# Mutating a minibinder against a Streptomyces STAS domain-containing protein

The target is a STAS domain-containing protein from Streptomyces.

Target sequence: MSDAPQYKATSGTDGVEVTVATGSTTITTRTDRGSAVVTVVGDLDVYTAFAFRMRLTALAAAVDGDVVCDLTAVTVFDSTSIGVLVGAFKATCARSQRRRLRVVACGDAVRKSLRVTGLDHVMPVHETLTAALAASASAPTPVKDTSP

Starting binder: SREERLEEIEAAMRRIFSEFEEALRRGASPETIVEIWDKLFDLMASGRNIEVIRIFNKLFSDFLRRHD

Predicted structure:
Amino acid sequence: MSDAPQYKATSGTDGVEVTVATGSTTITTRTDRGSAVVTVVGDLDVYTAFAFRMRLTALAAAVDGDVVCDLTAVTVFDSTSIGVLVGAFKATCARSQRRRLRVVACGDAVRKSLRVTGLDHVMPVHETLTAALAASASAPTPVKDTSP
Amino acid sequence: SREERLEEIEAAMRRIFSEFEEALRRGASPETIVEIWDKLFDLMASGRNIEVIRIFNKLFSDFLRRHD
Repeated sequence: MSDAPQYKATSGTDGVEVTVATGSTTITTRTDRGSAVVTVVGDLDVYTAFAFRMRLTALAAAVDGDVVCDLTAVTVFDSTSIGVLVGAFKATCARSQRRRLRVVACGDAVRKSLRVTGLDHVMPVHETLTAALAASASAPTPVKDTSP
Repeated sequence: SREERLEEIEAAMRRIFSEFEEALRRGASPETIVEIWDKLFDLMASGRNIEVIRIFNKLFSDFLRRHD
């Protein structure tokens, strides 16, 4: 899939933001010093997850740095959420095993789901976007956020 | 016939969840964990049928409950 013409870049930020919206769910991407930051707001359904996974694949291939997936605004974490993360992970690692997909999640239910599904063994999980970006900028060792 | 296809899809999903539980017990690599979830997601989504989605979400919920 080549670049989609029906979306727009949002100006006024440090990087170009691209937002894809389907129903009440949005995925916003931007770059930050070579890393992709992907923010998911709302719930995902099977139709939006496929489109977003394909777009995440293209975006992860377009940057050289880490991919940070911010799930703090996701209210339901289910099989659709897993699909988004799986797609992002595959796209991130396809070009280099040194790249990390990092996830930002702060609610107990979301973090428990990541643990039970084994995804916390696949990708680092941070409590804050700031912690994830700091880890992305500095070192190969994941930063363990000691939040309770 | 439609019920038979739904039963076949459910059986396939149950087998994949069992495979995943075994993989987790054996300390599967990150790549293997991702591949199994990708397979489950593709199977759930391929039907575009709300009954397939409901079956998958039930099995997914049961999986989460068994592991916590």

All structures and outcomes here are computed predictions, and none has been measured experimentally.

## L64N

Is the L64N variant predicted to bind less or more avidly than the starting design? Less avidly. On binder helix 3, L64 rests against target V116, which asparagine only grazes. A polar amide probably covers this nonpolar spot poorly.

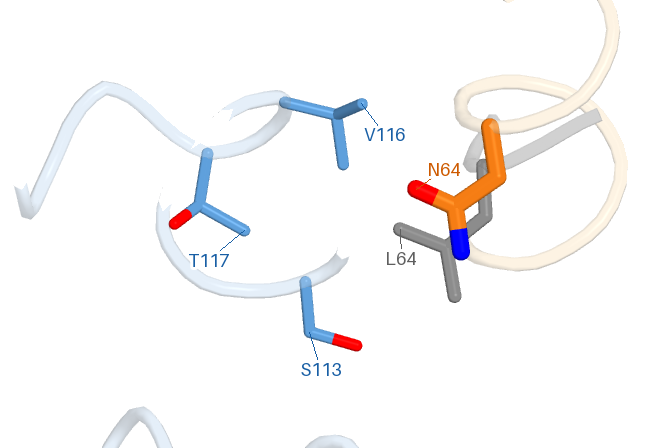
L64N near target V116, with the old side chain grey, the new one orange and target residues blue. Here and below, any dashes link polar atoms that lie close in one sampled model; the text follows the consensus of the predictions, so the two can differ.

## I33Y and M44V

How do I33Y and M44V affect the computed favourability of binding? It goes down. On binder helix 2, I33 touches target G118 and V122, but tyrosine keeps only G118. The shorter valine loses methionine's contact with target V46. Either loss could be responsible.

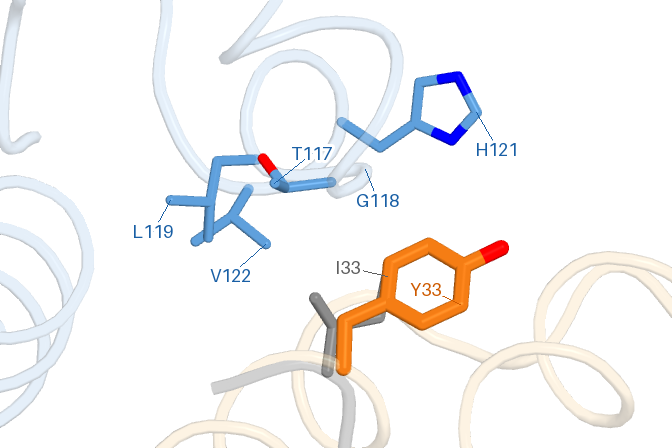
I33Y near target G118 and V122.

## F20Q and I33M

What is the predicted effect of F20Q and I33M? Roughly neutral. Glutamine on binder helix 1 gives up phenylalanine's contact with target T117, and M33 just brushes target G118 and V122. A new salt bridge from binder E35 to target K90 may compensate. The starting design remains the current lead.

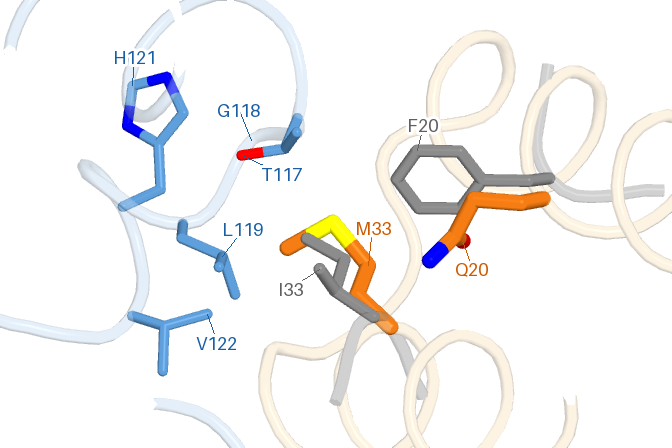
F20Q and I33M near target T117, G118 and V122.

## V34L and F60Q

Is the variant with V34L and F60Q expected to bind less or more avidly? Far less avidly, with no reliable bound arrangement. Binder V34 normally meets target F89, K90 and V122, while binder F60 covers target D78, S79, I82 and T117. Crowding by leucine or loss of the aromatic ring could each explain this.

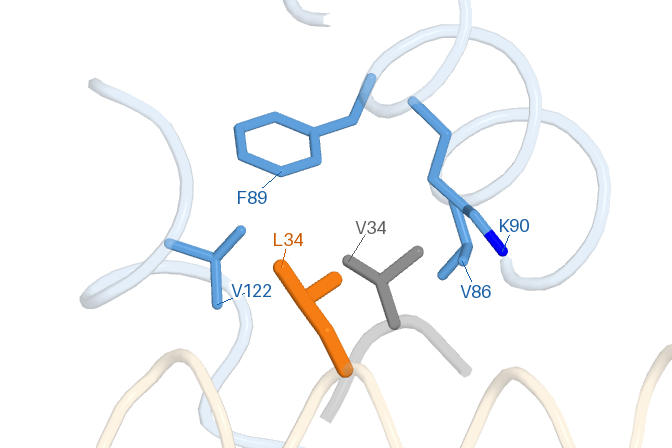
V34L near target F89, K90 and V122.

## N57Q

How does N57Q affect the modelled favourability of binding? It hardly changes. On binder helix 3, N57 hydrogen-bonds to target S79, whereas the longer glutamine only skims target D78 and S79. That bond seems dispensable.

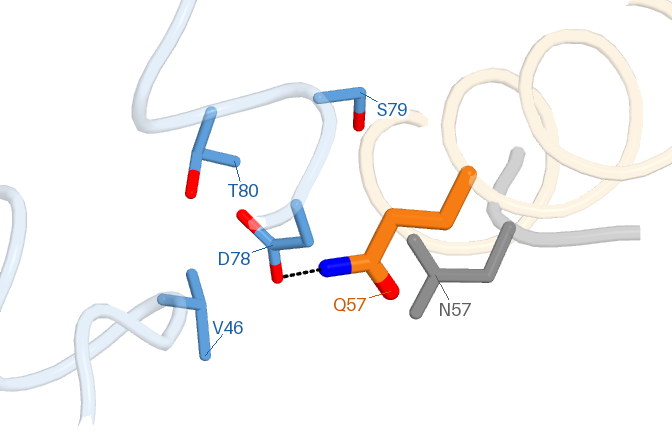
N57Q near target D78 and S79.

## F41D

What does F41D do to predicted binding? It suffers greatly, and the binder cannot be placed with confidence. F41, on binder helix 2, lies against target A49, F50 and G83. Aspartate likely fails because it removes a broad nonpolar surface and puts a charge in its place.

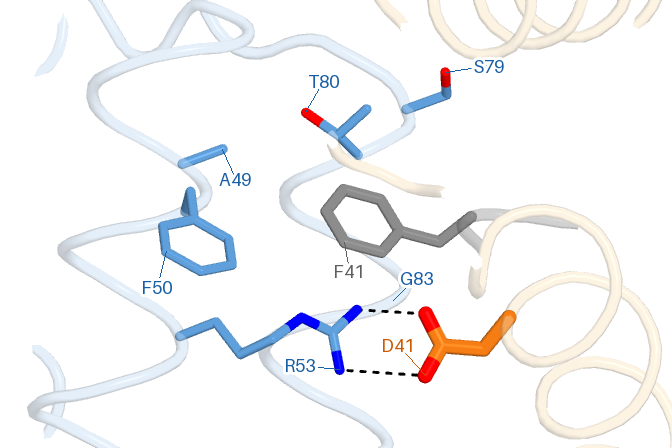
F41D near target A49, F50 and G83.

## A45M and D68N

With A45M and D68N, is the binder predicted to hold less or more avidly? About equally. Methionine loses alanine's contact with target F50. At the binder's C-terminus, a salt bridge to target K112 becomes a hydrogen bond, suggesting that the charge is not essential.

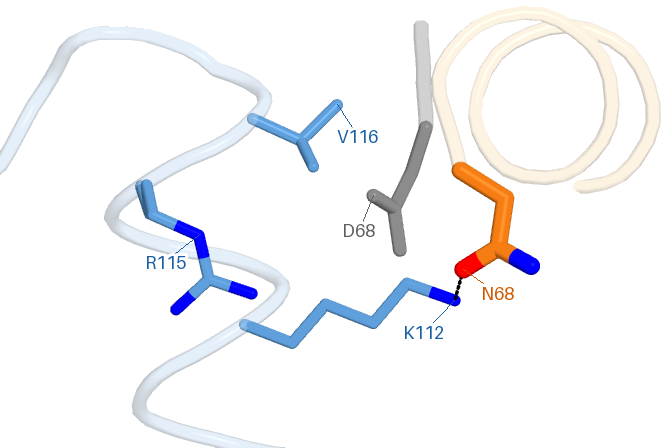
D68N near target K112.

## R48N

How does the computed favourability of binding respond to R48N? It is essentially unaffected. Neither side chain at this binder loop position touches the target consistently, which probably explains the tolerance.

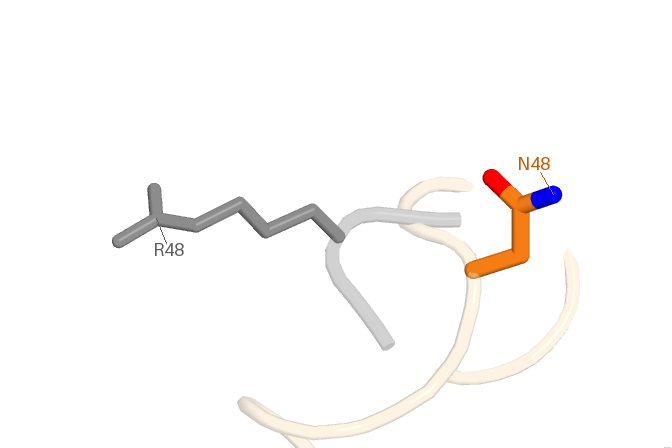
R48N, with the old binder laid onto the new pose and no target residue close enough to draw.

## F20M and F60R

How would you characterise the predicted effect of F20M and F60R? Strongly unfavourable, with no trustworthy docked structure. The binder loses rings that both touch target T117. F20Q was tolerated earlier, so suspicion falls on placing charged arginine beside nonpolar target I82, though this trial does not isolate it.

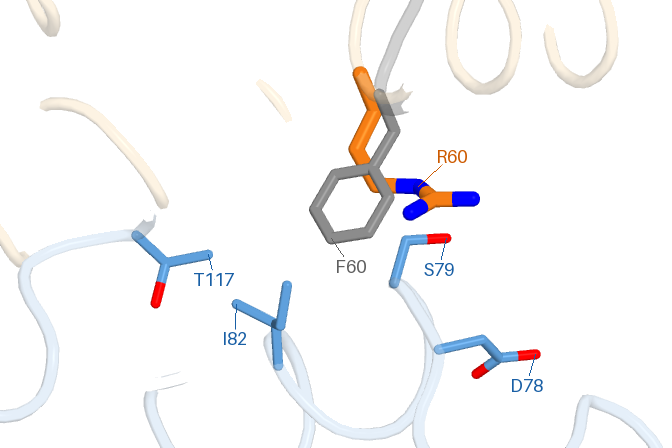
F60R near target D78, S79, I82 and T117.

## H67Y

Is the H67Y variant expected to bind less or more avidly than the current lead? Less avidly. At the end of binder helix 3, both rings lean on target V116, so the contacts do not explain the decline.

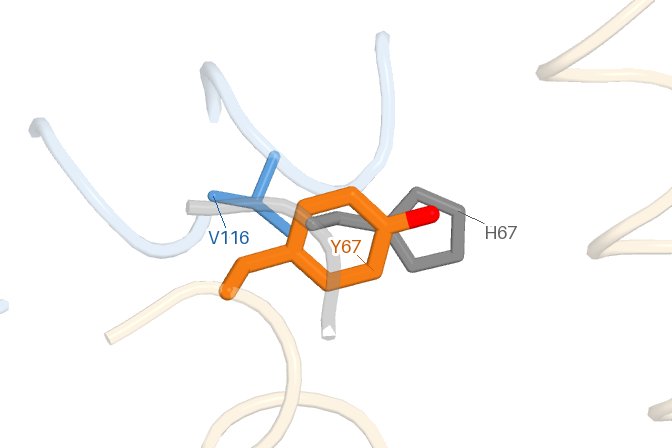
H67Y near target V116.

## F60Y

How does F60Y affect the predicted favourability of binding? It goes up, and this variant becomes the current lead. Tyrosine retains target S79, I82 and T117 while letting go of D78. Binder W37 gains target V86, and binder F41 gains target S79 and I82. A ring with a hydroxyl may suit this partly polar patch and let its neighbours settle closer.

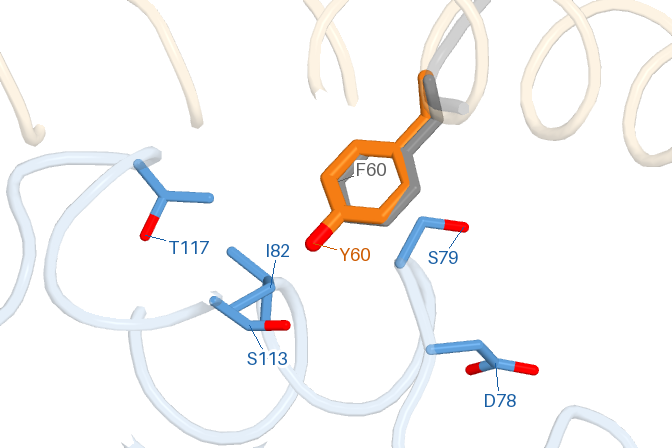
F60Y near target S79, I82 and T117.

## I33L and A45R

What is the modelled effect of I33L and A45R on binding? Unfavourable. Leucine trades snug contact with target G118 and V122 for glancing contact with T117 and L119, and binder W37 loses its hydrogen bond to the target T117 backbone. Arginine reaches target F50, which alanine does not steadily touch in the current lead, but this apparently fails to offset the losses.

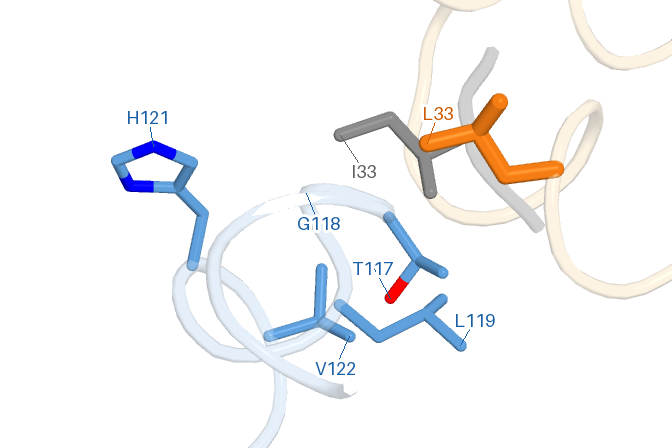
I33L near target T117, G118, L119 and V122.

## L24W and F56H

Is the variant with L24W and F56H predicted to bind less or more avidly? Far more avidly, so both mutations join F60Y in the current lead. On binder helix 1, L24 scarcely reaches target V116, whereas the larger tryptophan lies against target G118 and H121. On binder helix 3, histidine replaces phenylalanine's simple packing on target S79 with a hydrogen bond, and also contacts target D78. Wider coverage and a better polar match are both plausible causes, and the trial cannot separate them.

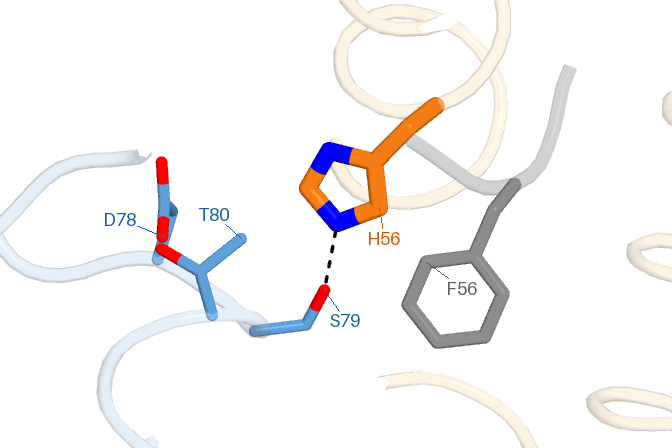
F56H near target D78 and S79.

## H67N

How does H67N affect the computed favourability of binding? It falls sharply. Asparagine loses histidine's contact with target V116, and binder W24 shifts away from target G118 and H121. Since tyrosine also did worse here, histidine's particular size and shape may matter.

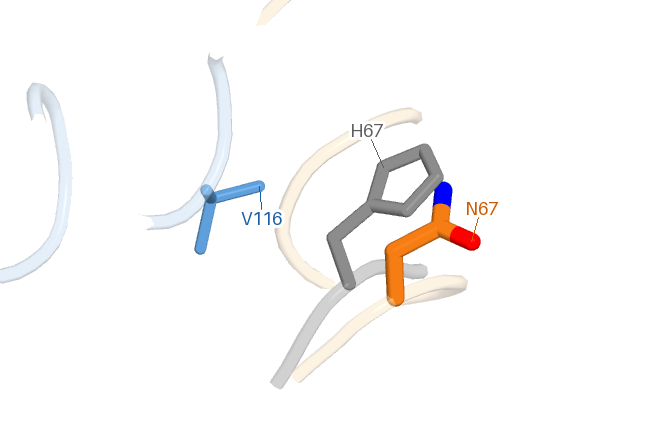
H67N near target V116.

## I33L

What is the predicted effect of I33L alone? Strongly unfavourable. Binder I33 fits against target G118 and V122, but leucine makes no lasting target contact. The two side chains are isomers, so the position of the branch probably matters as well as hydrophobicity.

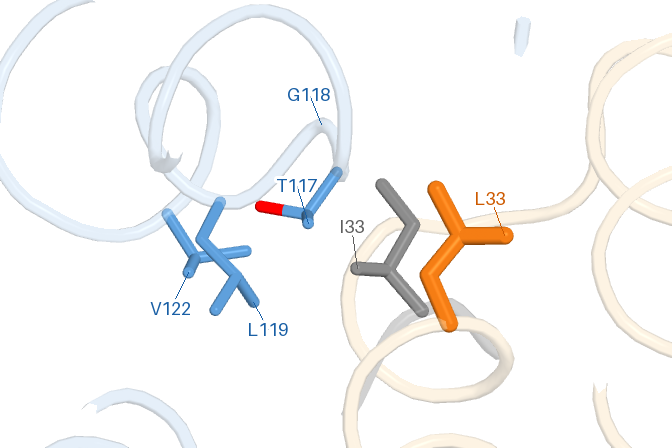
I33L near target G118 and V122.

## N57D

Is the N57D variant expected to bind less or more avidly? Far less avidly. Binder N57 only grazes target D78, but aspartate sets a negative charge beside it. Binder W24 also leaves target G118 and H121. Repulsion is the likely cause, given that neutral glutamine was tolerated earlier.

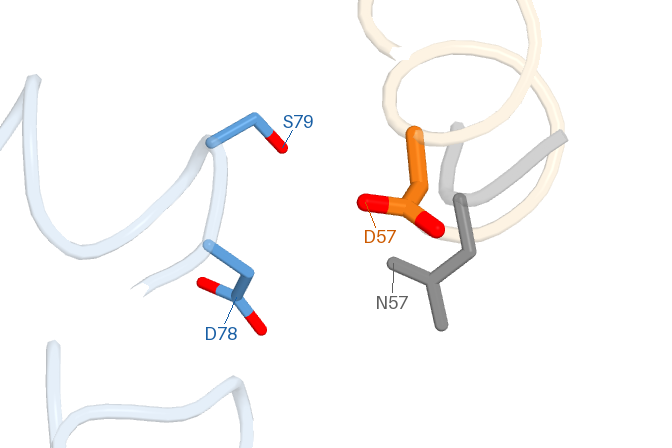
N57D near target D78 and S79.

## M44E and H56W

How do M44E and H56W affect the modelled favourability of binding? It goes down. Glutamate keeps methionine's contact with target T80 but loses nonpolar V46. Tryptophan still hydrogen-bonds to target S79 but loses histidine's contact with D78. Either mutation could account for the drop.

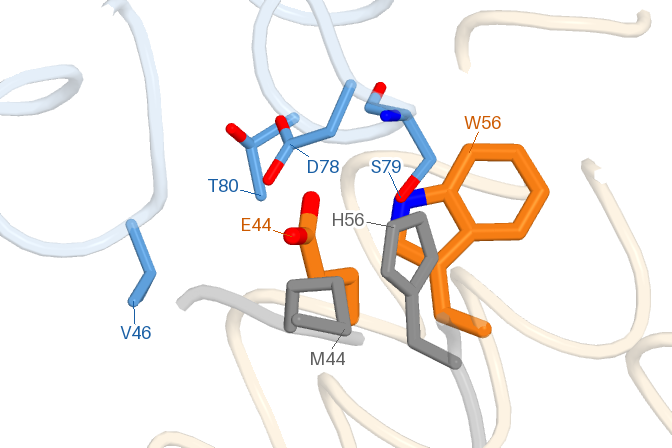
M44E and H56W near target V46, D78, S79 and T80.

## H56W and N57D

What do H56W and N57D do to predicted binding? It suffers greatly. Both new side chains hydrogen-bond to target S79, but W56 gives up target D78 and D57 again brings a like charge close to it. N57D alone also caused a large decline, so the added bonds apparently cannot make up for the repulsion.

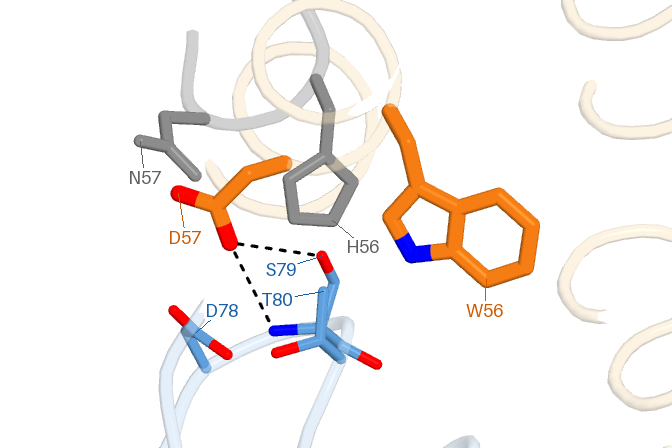
H56W and N57D near target D78 and S79.

## A45R

Is the A45R variant predicted to bind less or more avidly than the current lead? About equally, so it is not kept. At the end of binder helix 2, alanine and arginine both touch target F50. This tolerance suggests that I33L drove the decline when the two were combined.

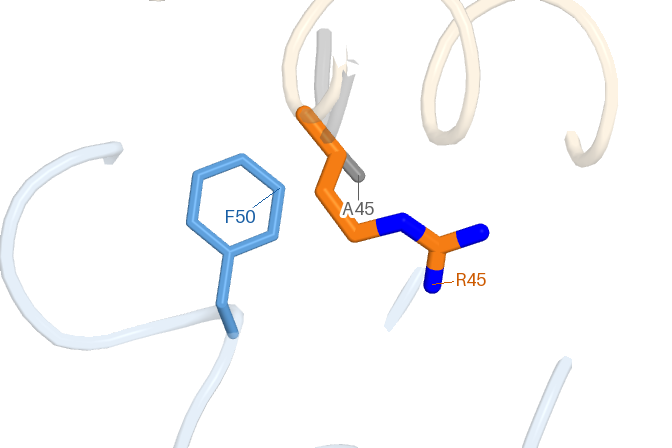
A45R near target F50.

## What the target wants from a binder

The best design overall carries L24W, F56H and F60Y, and is predicted to bind far better than the start.

Final binder: SREERLEEIEAAMRRIFSEFEEAWRRGASPETIVEIWDKLFDLMASGRNIEVIRIHNKLYSDFLRRHD

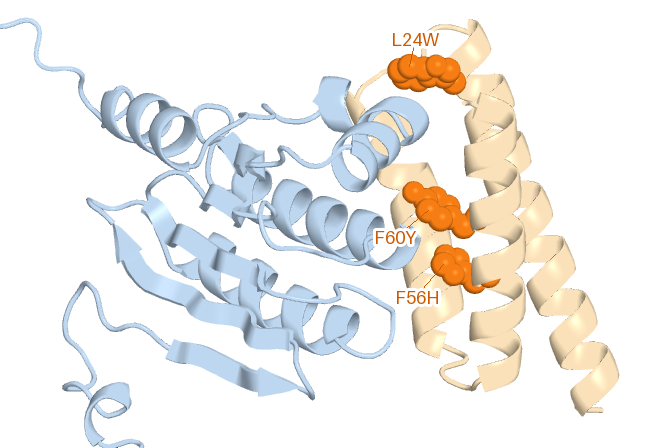
The final complex, with the target pale blue, the binder pale orange and the mutated side chains as orange spheres.

The predictions favour a well-fitted, mostly nonpolar core. Binder F41 supplies a large ring against target A49, F50 and G83, and isoleucine at binder position 33 fits target G118 and V122. Binder L64 and H67 both do better than the replacements tried beside target V116. The final model also relies on binder V34 against target F89, binder W37 against target I82 and T117, and salt bridges from binder D38 to target R53 and K90, though none of these was tested alone.

Around target D78 and S79, the predictions favour rings that can hydrogen-bond: binder H56 bonds to target S79, and binder Y60 to target S113 in the final model. Binder W24, introduced together with H56, extends the interface to target G118 and H121. Binder position 57 is best left a neutral amide, while positions 45, 48 and 68 appear forgiving.

The predictions argue against aspartate at binder positions 41 and 57, leucine at 33, asparagine at 64 or 67, tyrosine at 67 and, less certainly, any loss of the ring at 60.